The starting design was an 87-residue helical minibinder, set against a DUF6455 domain-containing protein from Paracoccaceae mainly through its first two helices. Every structure and every verdict on binding here came from computation rather than experiment.

Target: MKDGNTKPIPAGDIYRHMWLTSSVAKAVGVDLGAARAEGTLAASDYSRMLTNCRNAGCDKSCALWLSQQNGPSSSAPEFCVNGALLTQLKR

Starting design: SESDLRFNARFLRALFEGYPDKFERHADDFYLVLSLVEKALENRRGVDLEGYDREKVVRVMRRMLRGYGRLFSPEIIRRIREIIAAA

Predicted starting complex, target first:
Amino acid sequence: MKDGNTKPIPAGDIYRHMWLTSSVAKAVGVDLGAARAEGTLAASDYSRMLTNCRNAGCDKSCALWLSQQNGPSSSAPEFCVNGALLTQLKR
Amino acid sequence: SESDLRFNARFLRALFEGYPDKFERHADDFYLVLSLVEKALENRRGVDLEGYDREKVVRVMRRMLRGYGRLFSPEIIRRIREIIAAA
Repeated sequence: MKDGNTKPIPAGDIYRHMWLTSSVAKAVGVDLGAARAEGTLAASDYSRMLTNCRNAGCDKSCALWLSQQNGPSSSAPEFCVNGALLTQLKR
Repeated sequence: SESDLRFNARFLRALFEGYPDKFERHADDFYLVLSLVEKALENRRGVDLEGYDREKVVRVMRRMLRGYGRLFSPEIIRRIREIIAAA
């Protein structure tokens, strides 16, 4: 995605938010792929997570936070709009 | 896994500290590489490129091997080459 200011999502922008969302989840101990396969995360909820991430405008802050992790974290970063959902999925 | 998290953290840190302008200019390409490498490392069904722009995948993955190959382990390099071949 070259013009991240608009709603059309090119393939690059999709990969950015898919990776960021999955990486934050993984850092706090949530395997989104497993949650999808087990049925604990509906397809619509996953799509909403990606939409939330795209709309929050926190890409750089998120990547920086991930760069600072030394293994699992107890919680998602304070700015993460998906934090509450990730907490629910940890069980 | 923890090894995946540590690799991703080190890779991002290297980009932010050593190549901040390149990271900003090519951020989408770096995220594409990270997403595909994670798929390959999960060892689930090999690499599924459904929904990906295959021509871009080949171009970006080759660029990343050329410019940043030393940041990848031999296993990751092999998986990247498999991704290129599958595209």

On binder helix 1, L5 lay against target K26 and A27, N8 and L12 against W19, and F16 against A63 and L64, while A9, L12 and R13 met S67. On helix 2, Y31, L34 and E38 gathered around target W19, and L32 touched Y15. Binder E24 formed a salt bridge with target K60, D28 with R16, and both E38 and E42 with K26.

## Round 1: E38Y

E38Y was predicted to render the binder less potent at binding the target. The glutamate, on helix 2, had hydrogen-bonded to target W19 and paired with K26. Tyrosine gave no reliable pose, perhaps because a bulky, neutral ring cannot replace that charge pairing.

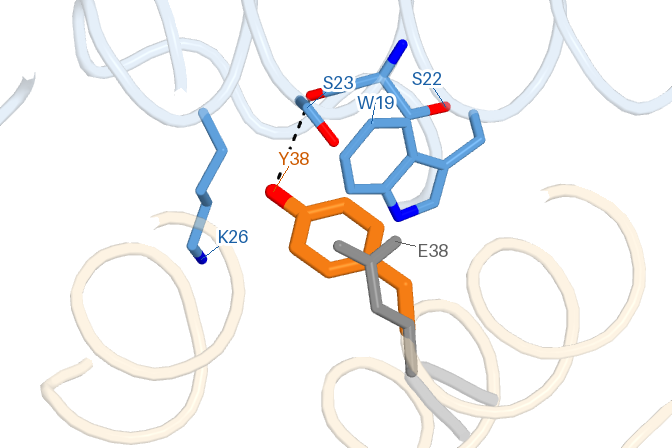
E38Y beside target W19, S22, S23 and K26, with the old side chain gray, the new one orange and target residues blue. Only one of the repeated predictions is pictured each time, with dashes for its possible hydrogen bonds; some don't hold up in repeat predictions, and the text doesn't count them.

## Round 2: R13Y

The R13Y variant was a worse predicted binder than the baseline. On helix 1, arginine had rested on target S67 and hydrogen-bonded to its backbone. The variant could not be placed confidently; a rigid tyrosine may not reach that backbone as flexible arginine does.

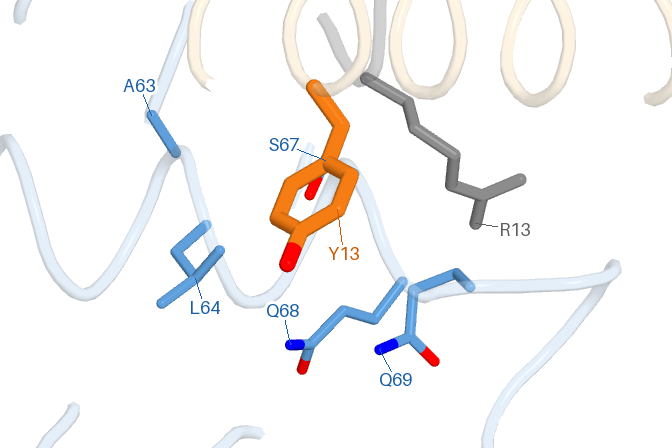
R13Y, laid onto the earlier pose, near target L64, S67 and Q69.

## Round 3: A27W/L32Q

The model suggested that A27W/L32Q left affinity lower than before. On helix 2, A27 had only grazed target R16, while L32 had packed against Y15. No dependable pose emerged. Crowding by tryptophan or weaker packing by polar glutamine could be responsible.

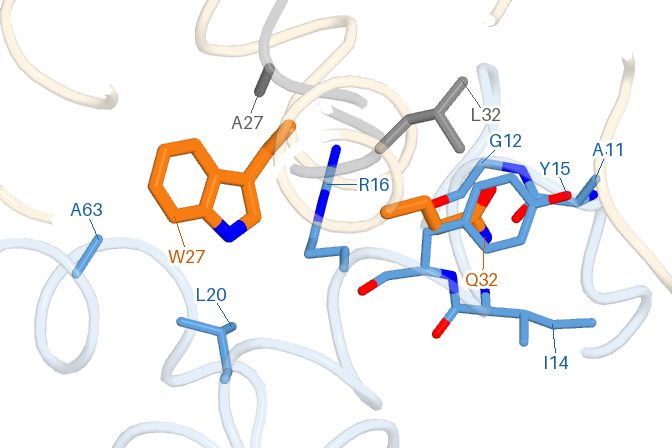
A27W/L32Q, laid onto the earlier pose, near target Y15, R16 and L20.

## Round 4: G67E

G67E was expected to make the binder less potent. This glycine on binder helix 3 had no lasting contact with the target, yet glutamate left the pose uncertain. The contacts do not explain the result.

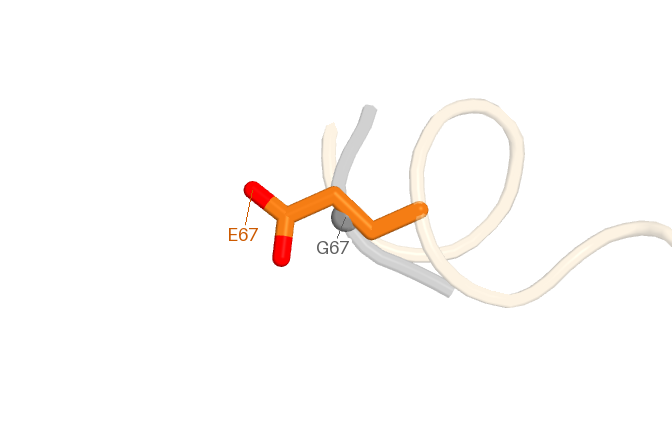
G67E, with no target residue close enough to draw.

## Round 5: K56R

The K56R variant was a far better predicted binder and became the baseline. Lysine, on helix 3, had scarcely brushed target G12, whereas arginine formed a salt bridge with D13. Binder D28 also came to rest against D13. The charge was unchanged, so arginine's longer reach and broad guanidinium group probably made the difference.

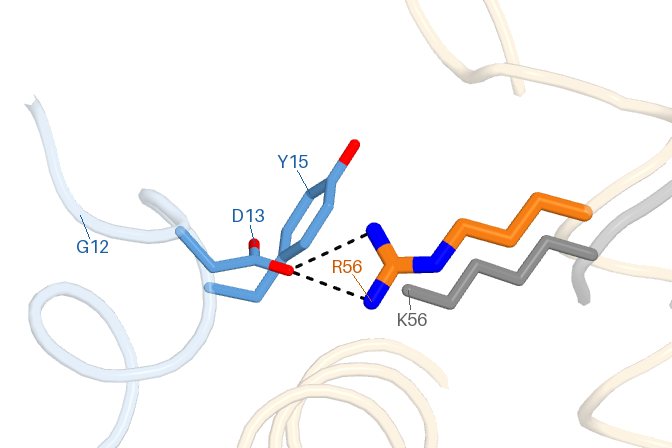
K56R beside target G12, D13 and Y15.

## Round 6: L32E/E38V

The model put affinity after L32E/E38V far lower than before. Binder L32 had packed on target Y15 and E38 had paired with K26; the variant had no trustworthy pose. One change put charge at a hydrophobic contact and the other removed it from a salt bridge, and their effects could not be separated.

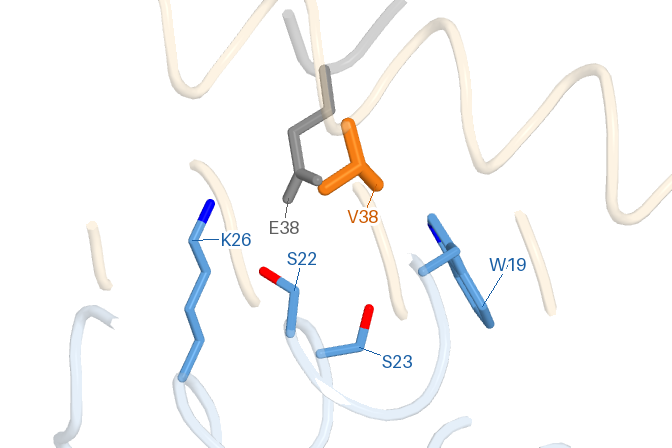
E38V near target W19, S22, S23 and K26.

## Round 7: F16Y

F16Y was predicted to render the binder much less potent. Phenylalanine, on helix 1, had covered target A63, L64 and S67. Tyrosine kept A63 and L64 and hydrogen-bonded to the backbone of K60 and L64, but lost S67, while binder L5 lost target P72. Accommodating the hydroxyl may have shifted the helix: new hydrogen bonds need not repay disturbed packing.

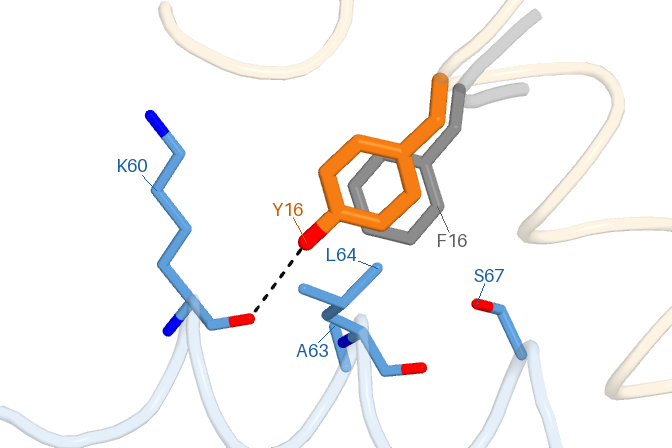
F16Y against target K60, A63, L64 and S67.

## Round 8: N8K/R79E

The N8K/R79E variant was a better predicted binder, and both changes joined the baseline. On helix 1, asparagine had touched target W19. Lysine kept that contact and added packing and a hydrogen bond with S23, despite lying near the like charge of K26. Binder D4 also gained a salt bridge with K26. Position 79, on helix 4, had no steady target contact before or after. The contacts point toward N8K, but neither change was tested alone.

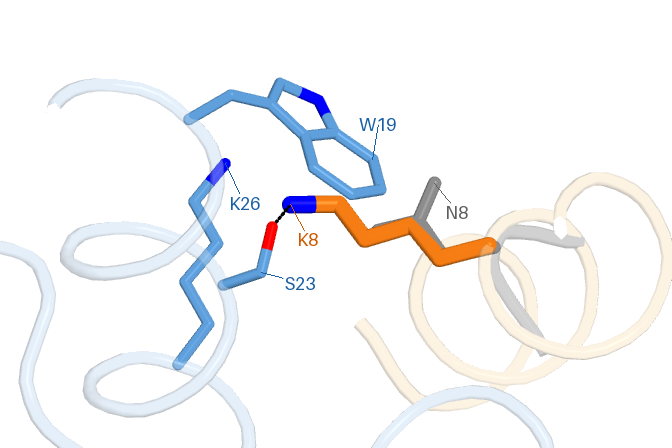
N8K beside target W19, S23 and K26.

## Round 9: G67E

The model suggested that G67E, on the updated baseline, left affinity far lower than before. Again the glycine had made no steady contact, and the variant's placement was unreliable. An effect on the binder's own fold is possible, but the contacts offer no explanation.

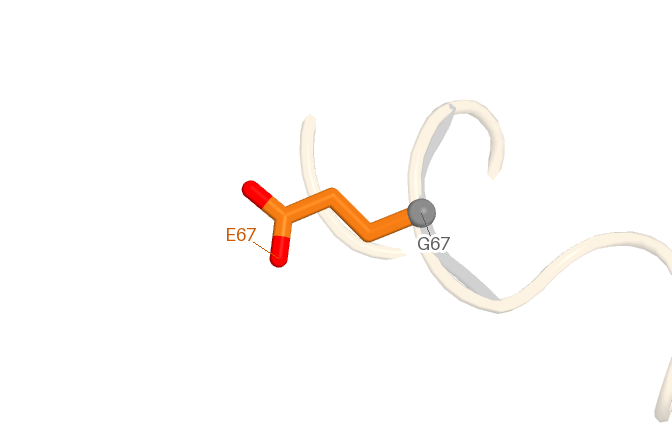
G67E, laid onto the earlier pose, with no target residue near enough to draw.

## Round 10: F16E/E24N

F16E/E24N was expected to make the binder far less potent. Binder F16 had packed on target A63, L64 and S67, and E24, on helix 2, had paired with K60. No convincing pose remained. Charge on a largely nonpolar patch and loss of the salt bridge could each have contributed.

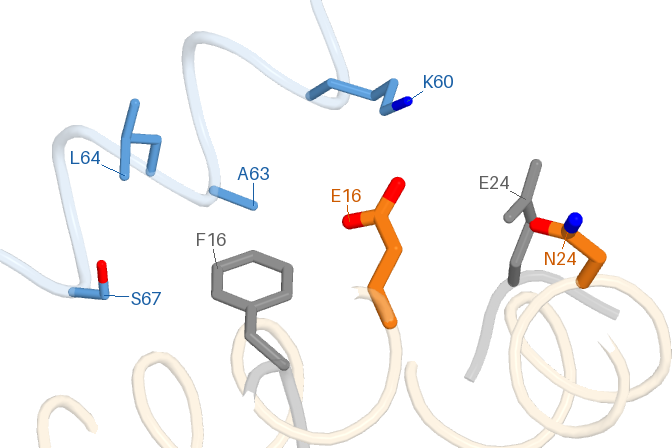
F16E/E24N near target K60, A63, L64 and S67.

## Round 11: F16M

The F16M variant was a better predicted binder than the baseline and replaced it. Methionine touched the same target residues as phenylalanine, A63, L64 and S67, and binder E38 regained its hydrogen bond to W19. A flexible, nonpolar chain may have fitted this patch more easily than either ring.

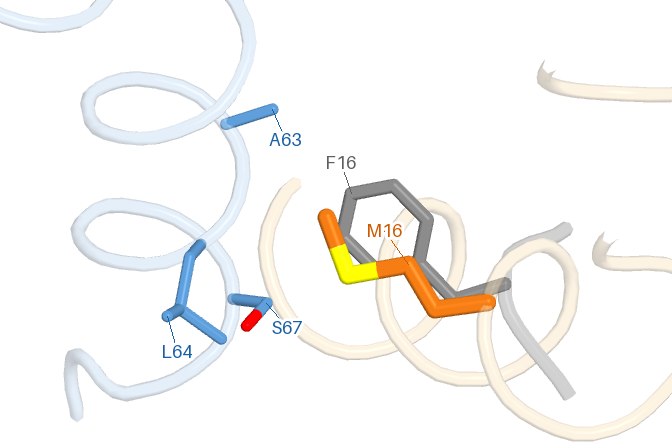
F16M against target A63, L64 and S67.

## Round 12: Y31F

By the model's estimate, Y31F left affinity far lower than before. This tyrosine on helix 2 had packed against target R16, W19 and L20. Removing only its hydroxyl left no reliable pose. No hydrogen bond to the target had been seen for that group, so the contacts do not account for the loss.

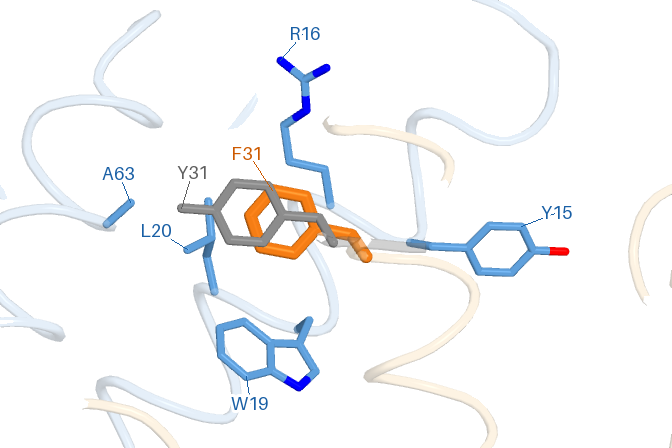
Y31F near target R16, W19 and L20.

## Round 13: A9F

A9F was predicted to render the binder much less potent. Alanine, on helix 1, had sat against target S67; phenylalanine instead reached L66, Q69, N70 and G71. Binder R13 gained packing on S67 and a hydrogen bond to the Q69 backbone. However, L5 lost target G71, R6 lost its hydrogen bond to N70, and M16 lost S67. The ring probably pushed the helix out of its close fit.

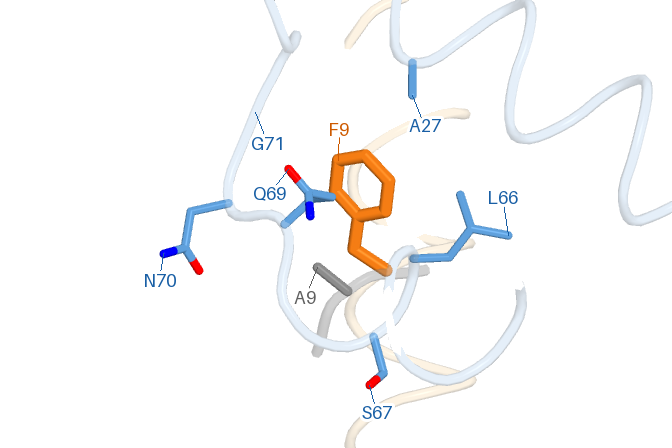
A9F among target L66, S67, Q69, N70 and G71.

## Round 14: L34V

The L34V variant was a far worse predicted binder than the baseline. Leucine, on helix 2, had leaned on target W19, and with valine the pose was uncertain. Valine is shorter and less suited to helices, so it may have failed to reach the indole or unsettled the helix.

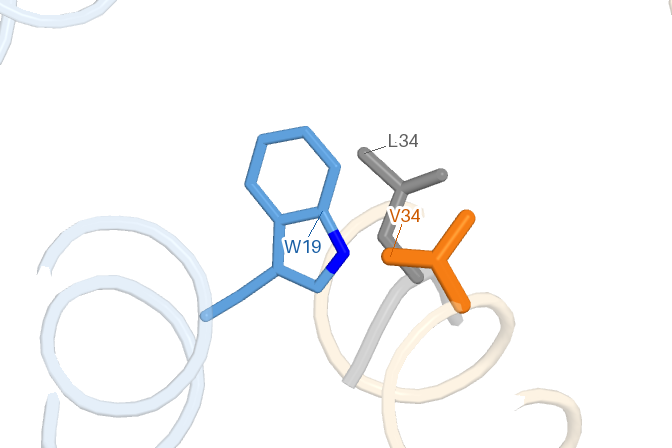
L34V beside target W19.

## Round 15: D28H

The model suggested that D28H left affinity far lower than before. Aspartate, on helix 2, had paired with target R16 while lying against the like-charged D13. Histidine touched only G12, and binder M16 lost target S67. The salt bridge was apparently worth more than any relief from repulsion.

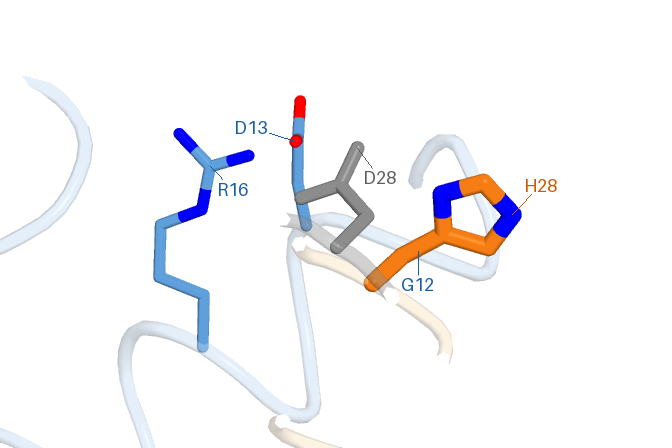
D28H near target G12, D13 and R16.

## Round 16: Y31W

Y31W was expected to make the binder far less potent. Where tyrosine had fitted against target R16, W19 and L20, tryptophan gave no dependable pose. Since phenylalanine had also fared badly, the site seems to need tyrosine's particular shape and polarity, beyond an aromatic ring alone.

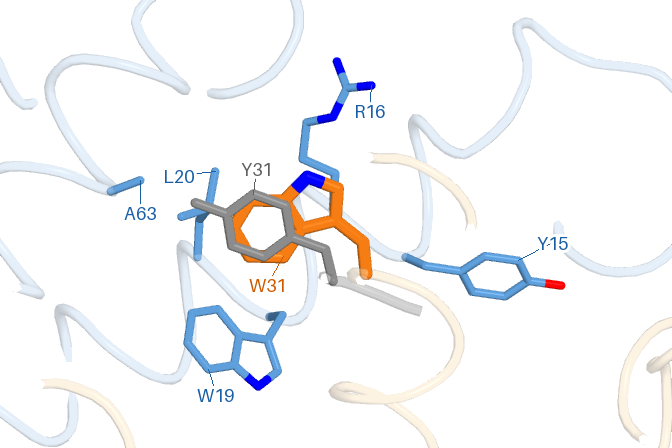
Y31W near target R16, W19 and L20.

## Round 17: M16E

The M16E variant was a far worse predicted binder than the baseline. Methionine had packed on target A63, L64 and S67, whereas the glutamate variant could not be placed with confidence. Glutamate was damaging here even with binder E24 intact, probably because burying a carboxylate against this patch is costly.

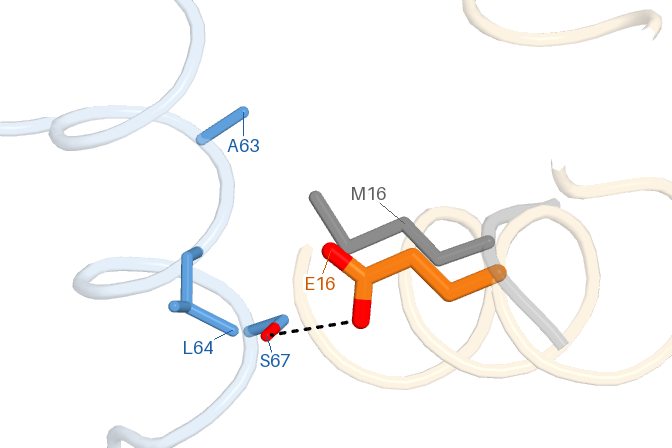
M16E near target A63, L64 and S67.

## What the target wants

The best design was the round 11 baseline, carrying N8K/F16M/K56R/R79E. It had a confidently modelled interface and was predicted to bind far better than the start.

Final design: SESDLRFKARFLRALMEGYPDKFERHADDFYLVLSLVEKALENRRGVDLEGYDRERVVRVMRRMLRGYGRLFSPEIIREIREIIAAA

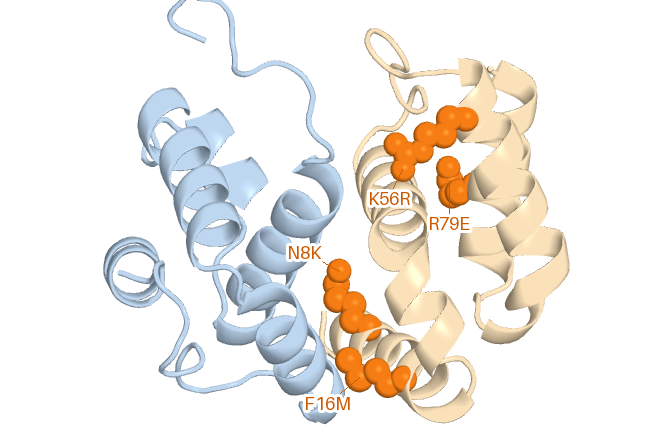
The final complex, with the target pale blue, the binder pale orange and side chains that differ from the start as orange spheres.

The predictions favored close packing around target W19, with tyrosine at binder position 31 and leucine at 34. Binder L12 and L32 added hydrophobic contacts, though neither was changed alone. Along the target's A63 to S67 stretch, they favored flexible, nonpolar methionine at binder position 16, small alanine at 9, and arginine at 13 to reach the backbone.

Around this core, they favored complementary charges: binder R56 for target D13, D28 for R16, and E38 for K26. The final design also paired binder D4 and E42 with K26, and E24 with K60. Lysine at binder position 8 reached target S23, but was favored only in company with R79E.

The predictions argued against bulk at binder position 9, a hydroxyl or negative charge at 16, other aromatics at 31, a shorter chain at 34, and giving up the acids at 28 or 38. They also disfavored glutamate at binder position 67, even though it lay away from the interface.